# Shaping a minibinder for the mitochondrial 10 kDa heat shock protein

The surface this binder covered ran along the target's N-terminal strand, through the loop that follows it, and across several strands from later in the chain. It offered a mix of hydrophobic side chains, exposed backbone and charged groups. The target was the mitochondrial 10 kDa heat shock protein, the co-chaperonin of Hsp60.

Target sequence: MAGKAFRKFLPLFDRVLVERCAAETVTKGGIMIPEKSQGKVLQATVVAVGSGARGKNGEIQPVSVKVGEKVLLPEYGGTKIVLEDKDYYLFRDGDILGKYVD

The starting minibinder had 87 residues: SHLTMKVELIVVIPERDYYDAVLRLRYSNGEELVPMARLEPDPEDPDEFVVDLGDPPLGPEEVQDKFRQQIKDFAIKVVREWEEENQ

Structure prediction before any mutation:
């Protein structure tokens, strides 16, 4: 069961499939964040990647992120895709703002 | 060995210079895949699309080429329908 969902999704080119992280309900200072004030979560984990963008000379430019990495998403954009009753988001690699490294 | 395939649209993603279509393939043996198609205007005929399915497997090897054109034709159809509804 666990390995079934992501082996079926085949992002192409520079597309990256992500799963958004859980929303924060409390500030770092311990203040409860009301549900109405909770913005869209911009942190996500990469769950699938395409092979990369095709350049003008036919060369493949690999995506900048790898499965399992945590990334920062733009506030707008991306396409919601529901797979097996779970929400995922599809972004272009070039629209991802950055990745968290450790 | 006489495998059939049904294709359906999940979503059309419009971009500045192309479309990506996210599709669902359902094979008669119960297998499902969710591939993508990229559609760009044909530089020699701007009213037509060049459809790129990339390299991922679209099913068992012996039937991949059998359904490839059907998948491309479907992608063109759904993108044109999207254009009529949104442009």
């Amino acid at each position: 069961m666990a390995g079934k969902a992501f082996r079926k999704f085949l992002p192409l080119f520079d597309r990256v499939l992500v799963e958004r992280c859980a929303a924060e309900t409390v500030t770092k200072g311990g203040i409860m964040i009301p549900e109405k004030s909770q913005g869209k979560v911009l942190q996500a984990t990469v769950v699938a990647v395409g092979s990369g963008a095709r350049g003008k000379n036919g060369e493949i430019q690999p995506v900048s992120v790898k499965v399992g990495e945590k990334v920062l998403l733009p506030e707008y954009g991306g396409t919601k895709i529901v797979l097996e009753d779970k929400d995922y988001y599809l972004f272009r690699d070039g629209d991802i703002l950055g990745k968290y490294v450790d | 060995s006489h495998l059939t395939m049904k294709v359906e649209l999940i979503v059309v993603i419009p971009e500045r210079d192309y479309y990506d279509a996210v599709l669902r393939l359902r094979y008669s043996n119960g297998e499902e895949l969710v591939p993508m198609a990229r559609l760009e205007p044909d530089p020699e005929d701007p009213d037509e699309f060049v459809v790129d399915l990339g390299d991922p497997p679209l099913g068992p090897e012996e039937v991949q080429d059998k359904f490839r054109q059907q998948i491309k034709d479907f992608a063109i159809k759904v993108v044109r329908e999207w254009e009529e509804e949104n442009q």

Every structure and binding outcome here came from prediction, and none was measured. A script chose the mutations, and each mutant was built on and compared with the current lead, the best design up to that point.

1. V34->I enlarged a residue in the binder's third strand that hydrogen-bonded through its backbone to target K8 and rested against target F9 and L83. Per the model, the mutation probably did not alter affinity, and it was not kept. Isoleucine preserved those contacts, packed against target K8 too, and added a backbone hydrogen bond to target L10. The site apparently had room for the extra carbon but gained little from it.

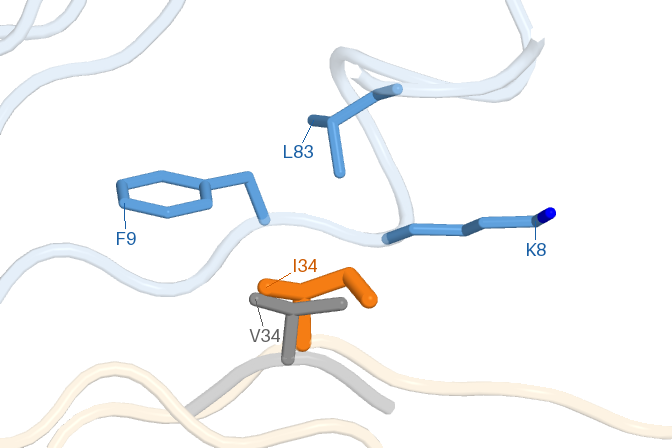
V34->I beside target K8, F9 and L83, with the old side chain in gray, the new one in orange and target residues in blue. Here and below, any dashes link polar atoms that lie close in one sampled model; the discussion ignores those that don't recur across predictions.

2. E15->D shortened a binder loop residue that formed salt bridges with target R15 and R92 and also packed against R92. With this mutation, the binder was predicted to grip the target worse. Aspartate kept the salt bridges but lost the packing. Since the charge was unchanged, the likely difference was reach: glutamate's extra methylene may let it meet the arginines more comfortably.

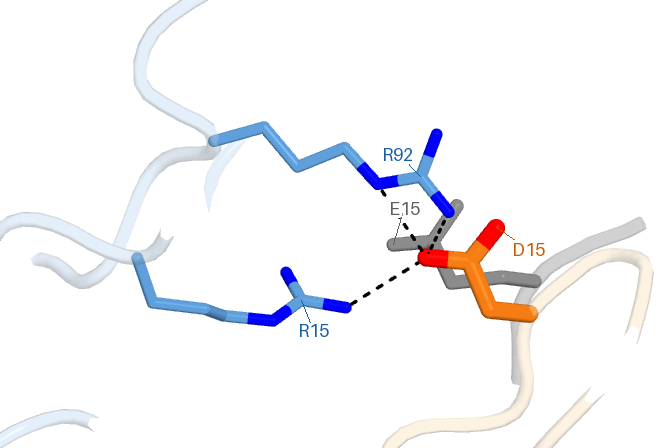
E15->D with target R15 and R92.

3. V34->I/V50->I/D65->A changed the binder valine next to target K8, F9 and L83, plus fifth-strand and helix residues with no consistent target contact. Grafting these onto the current lead improved its modelled grip, and this mutant became the lead. I34 retained only the contact with target L83, and binder P56 slipped off target L10, so the contacts did not explain the gain. V34->I had been neutral alone, which pointed to the other mutations or to the combination.

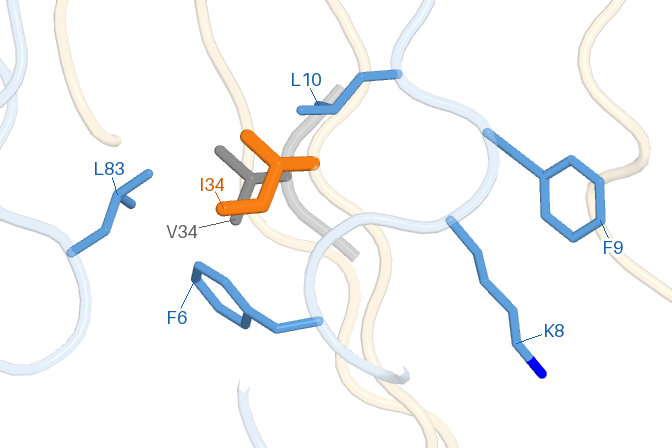
V34->I among target F6, K8, F9, L10 and L83.

4. Y18->R/L53->F altered two binder loop residues: Y18 grazed target R15 and R92, while L53 had no regular partner on the target. Per the model, the pair probably lowered affinity sharply. No reliable bound structure emerged. A new arginine beside the target's arginines could have been repelled, but the bulkier phenylalanine might also have been responsible.

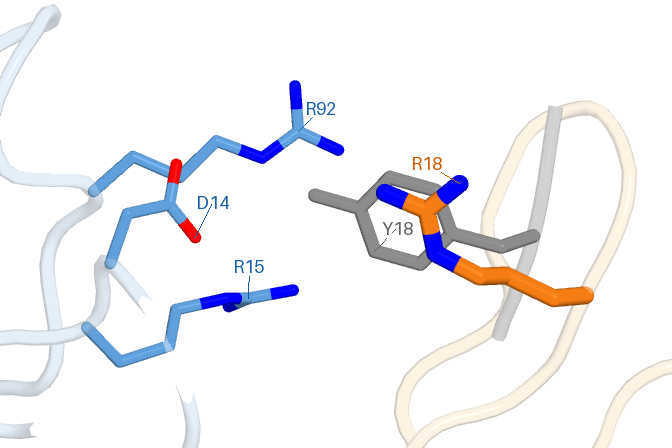
Y18->R near target D14, R15 and R92.

5. D52->L replaced an aspartate in the binder's fifth strand that lay against target F13 and formed a salt bridge with target R54. With leucine there, the binder was expected to hold the target less well. The new side chain still reached F13 but could not pair with R54. In this background, the added hydrophobic surface apparently did not repay the lost charge pair.

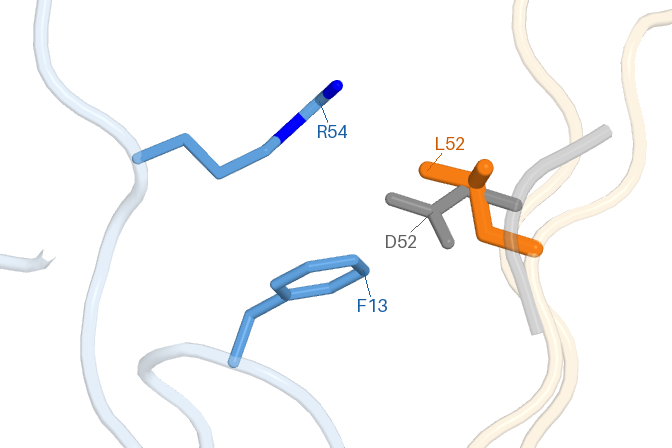
D52->L with target F13 and R54.

6. L53->V trimmed a binder loop residue that made no lasting contact with the target. Putting it into the current lead loosened the predicted grip. Valine stayed off the target too, but elsewhere binder V22 and M36 picked up target F9, while binder I34 lost target L83. The effect was probably indirect, perhaps through a change in how the loop supported the nearby strands.

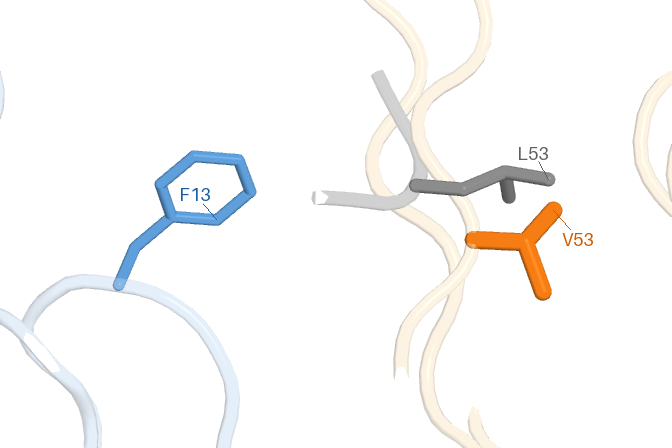
L53->V with target F13.

7. R24->F/I34->R changed a second-strand binder residue that brushed target L83 and a third-strand residue that packed against it. The model indicated a probable steep fall in affinity, and could not place the binder with confidence. Pushing a charged arginine against a hydrophobic leucine was a plausible cause, though neither mutation was tested alone.

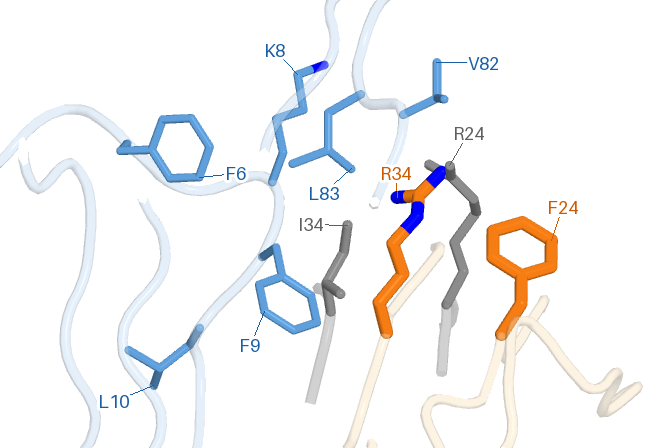
R24->F/I34->R among target F6, K8, F9, L10, V82 and L83.

8. E15->T removed the binder carboxylate that paired with target R15 and R92. With threonine in its place, the binder gripped far worse in the prediction. The short, neutral side chain only skimmed the arginines, and the salt bridges were gone. Read alongside the milder loss with aspartate, this suggested that negative charge mattered most here, with length also contributing.

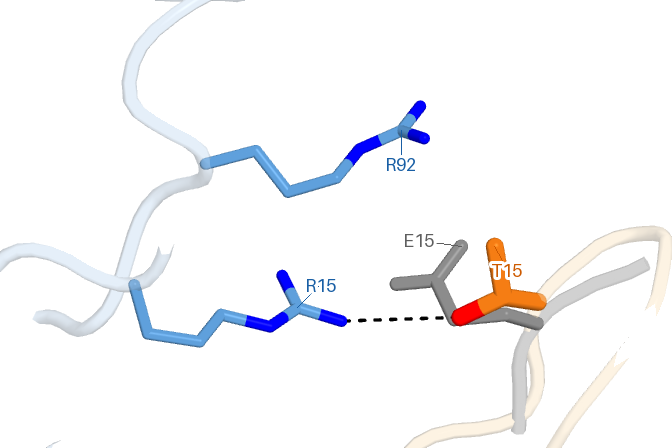
E15->T beside target R15 and R92.

9. I13->M/D20->N/M36->A spanned three binder strands. I13 sat against target T79, D20 formed a salt bridge with target R15, and M36 nestled among target P11, L12, R15 and L90. Grafting the set onto the current lead greatly loosened its computed grip and left no trustworthy pose to inspect. Neutralizing a partner of target R15 may have hurt, but the three effects could not be separated.

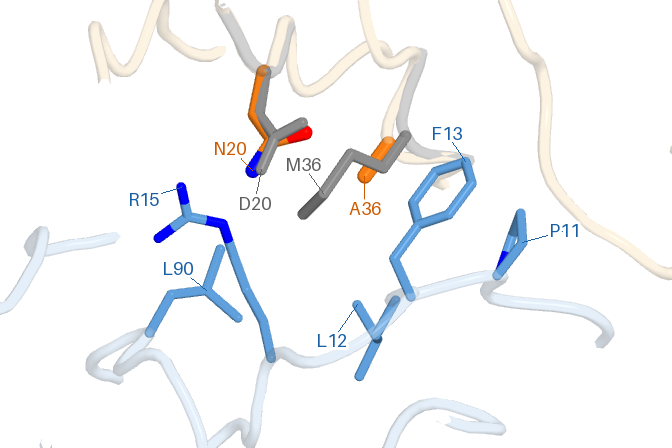
D20->N/M36->A near target P11, L12, F13, R15 and L90, with the mutant laid onto the earlier design's pose.

10. E15->D/I34->L/P35->M changed the binder glutamate paired with target R15 and R92, the isoleucine on target L83, and a loop proline that lightly touched target L10. Per the model, affinity probably dropped a long way. D15 kept the salt bridges, L34 traded target L83 for F9 and a backbone hydrogen bond to L10, and M35 merely grazed target F9 and L10. E15->D had already been costly alone, and losing a β-branched residue or a rigid proline may have compounded that.

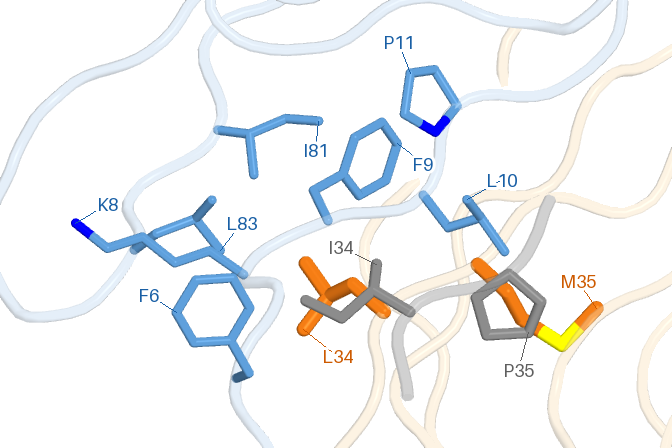
I34->L/P35->M with target F6, K8, F9, L10, P11, I81 and L83.

11. I10->Q/L53->V/P56->M involved a first-strand binder residue that skimmed target I81 and L83, and two loop residues without stable target contacts. With these mutations, the binder's modelled hold was weaker. Q10 brushed only target I81 and V53 brushed target L12, while M56 packed against target F9 and L10 and binder M36 gained F9. The new packing was seemingly outweighed, perhaps by L53->V, which had been unfavorable on its own.

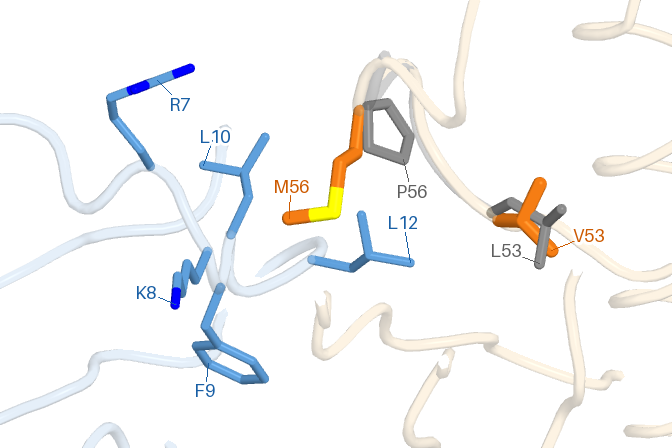
L53->V/P56->M near target R7, K8, F9, L10 and L12, with the old binder laid onto the new pose.

12. I13->D/L33->S put polar side chains at binder strand positions that leaned on target T79 and K8, respectively. Adding them to the current lead severely weakened its predicted grip, and the model found no convincing way to seat the binder. Both mutations removed hydrophobic surface, and aspartate is a poor strand former, so either the packing or the sheet itself may have suffered.

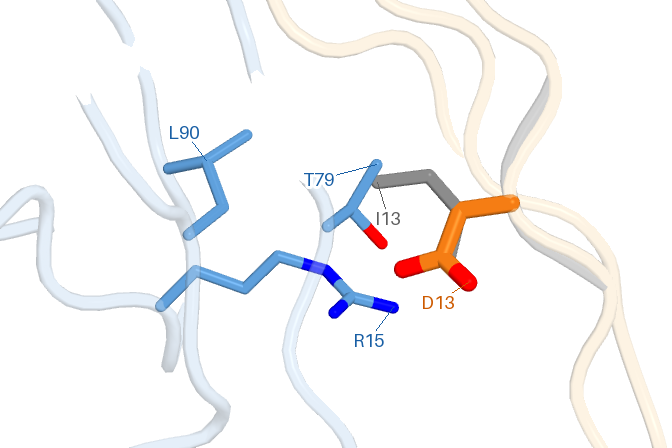
I13->D near target R15, T79 and L90, with the mutant laid onto the earlier design's pose.

13. M36->G/D52->L deleted the binder side chain lying among target P11, L12, R15 and L90, and replaced the aspartate that contacted target F13 and R54. Per the model, the pair probably boosted affinity, and it became the current lead. G36 hardly reached target L10 and L12, and L52 kept target F13 without the salt bridge. Binder D20 gained target L12 and binder V22 gained target F9, while binder I34 left target L83. Because D52->L alone had hurt the same lead, the glycine appeared necessary for the gain, possibly by letting the surfaces settle together differently. Whether it needed the leucine was not tested.

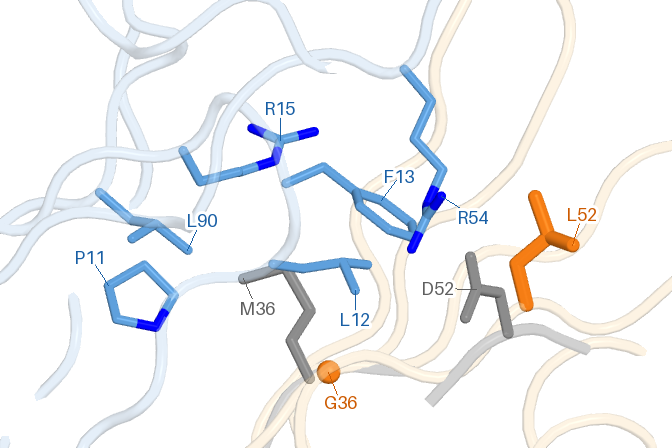
M36->G/D52->L with target P11, L12, F13, R15, R54 and L90.

14. L33->F placed an aromatic ring where the binder's third strand rested on target K8 and L10. With it, the binder was predicted to grip far worse. Phenylalanine kept only K8. Binder I34 also lost its backbone hydrogen bond to target L10, and binder D20 and V22 came off target L12 and F9. The larger ring probably disturbed the pairing between binder and target strands.

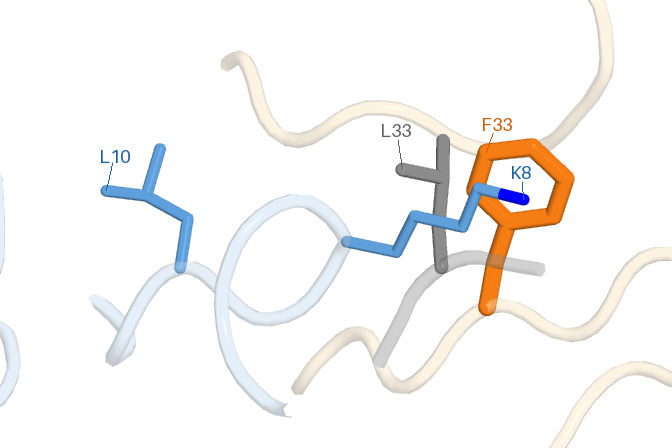
L33->F with target K8 and L10.

15. R38->Y replaced an arginine in the binder's fourth strand that lay on target F13 and formed a salt bridge with target D14, while sitting close to the like-charged target R15. Grafting it onto the current lead drastically loosened the modelled grip, with no dependable pose remaining. Arginine's combination of a long packing surface and a positive tip was likely worth more than any relief from repulsion.

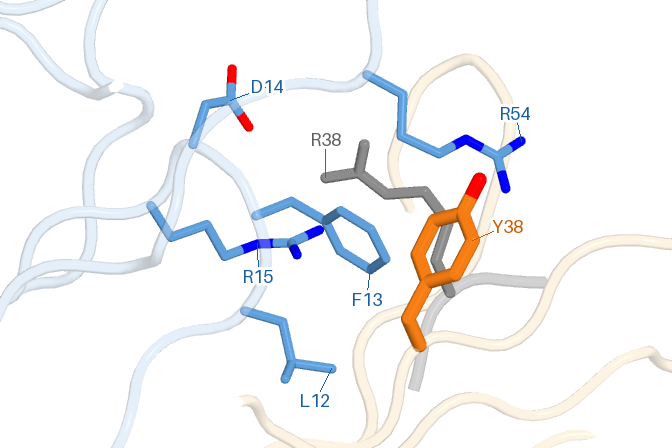
R38->Y among target L12, F13, D14, R15 and R54.

16. P56->D changed a binder loop proline that had no persistent target contact in the current lead. According to the model, it probably raised affinity, and the mutant became the lead. D56 packed against target L10. Elsewhere, binder R24 formed a salt bridge with target E84, binder E32 made a backbone hydrogen bond to target F6, and binder I34 met target R7. Binder E15, D20 and V22 gave up packing on target R92, L12 and F9, respectively. Releasing the proline's backbone constraint may have allowed longer pairing with the target's N-terminal strand, and a negative charge may have suited that basic stretch.

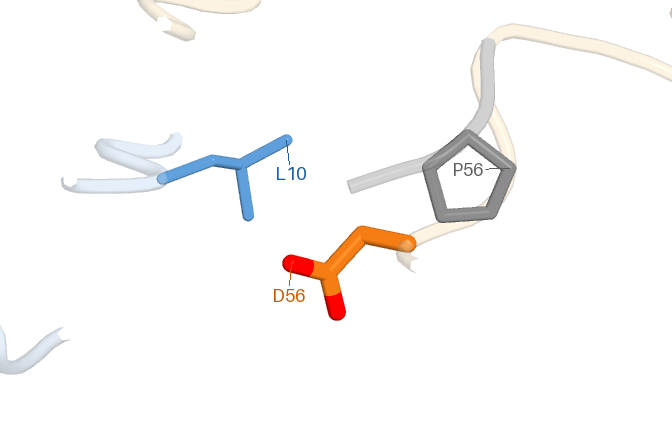
P56->D beside target L10, with the old binder laid onto the new pose.

17. R26->E reversed the charge of a second-strand binder residue that formed a salt bridge with target E84. With this mutation, the binder was expected to grip about the same, and the lead was unchanged. Glutamate made no sustained contact with the target. The lost bridge seemed dispensable, perhaps because binder R24 could also pair with E84.

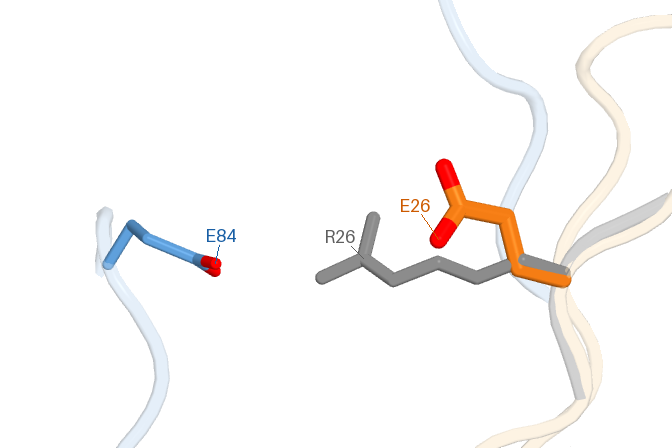
R26->E with target E84.

18. E15->W/I34->M/L53->M changed the binder's loop partner for target R15 and R92, along with I34, which packed against target R7, F9 and L83 and hydrogen-bonded to the backbone of K8 and L10. Binder L53 only grazed target L12 and F13. Per the model, the trio probably cut affinity heavily, and no credible complex was predicted. Losing the glutamate was a likely contributor, given E15->T, though the methionines could not be ruled out.

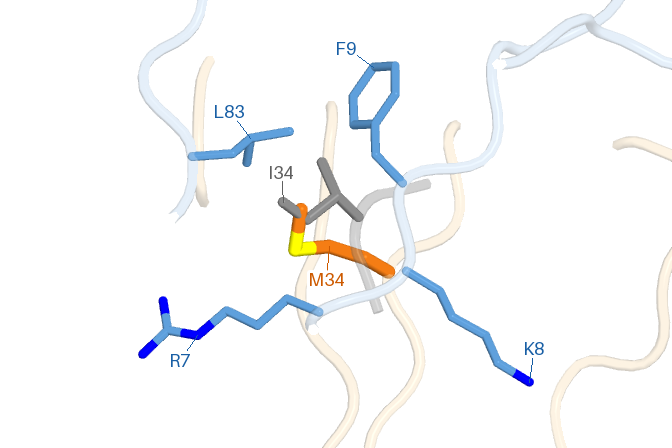
I34->M beside target R7, K8, F9 and L83.

The best design overall was mutant 16, which carried V34->I/M36->G/V50->I/D52->L/P56->D/D65->A. It was predicted to bind far better than the starting design, with a confidently modelled interface.

Final sequence: SHLTMKVELIVVIPERDYYDAVLRLRYSNGEELIPGARLEPDPEDPDEFIVLLGDDPLGPEEVQAKFRQQIKDFAIKVVREWEEENQ

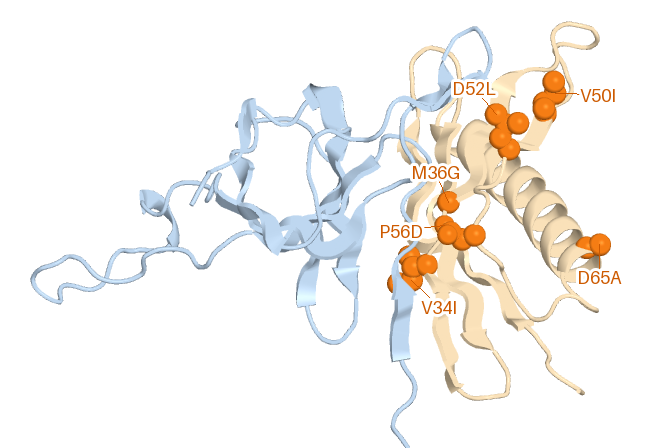
The whole final complex, with the target in pale blue, the binder in pale orange and the side chains that differ from the start as orange spheres.

Against this target, the predictions favored a binder strand paired with the target's N-terminal strand. Binder E32 and I34 supplied backbone hydrogen bonds to target F6, K8 and L10, while the aliphatic side chains of L33 and I34 packed alongside. Nearby, binder I10, V11, I13 and V22 laid a hydrophobic surface over target T79 and I81.

They also favored matched charges: glutamate at binder position 15 for target R15 and R92, backed by aspartate at 20, and arginine at 38 for target F13 and D14. The salt bridge from binder R26 appeared optional. Glycine at 36 together with leucine at 52 was preferred, as was aspartate at 56, and both steps rearranged contacts well beyond the mutated sites.

The clearest things to avoid in the binder, by these predictions, were shortening or neutralizing E15, putting an aromatic ring at 33 or 38, trimming L53 to valine, and introducing L52 while M36 remained. Mutants with a charge at 13 or 34 also fared badly, though those changes were only tested alongside others.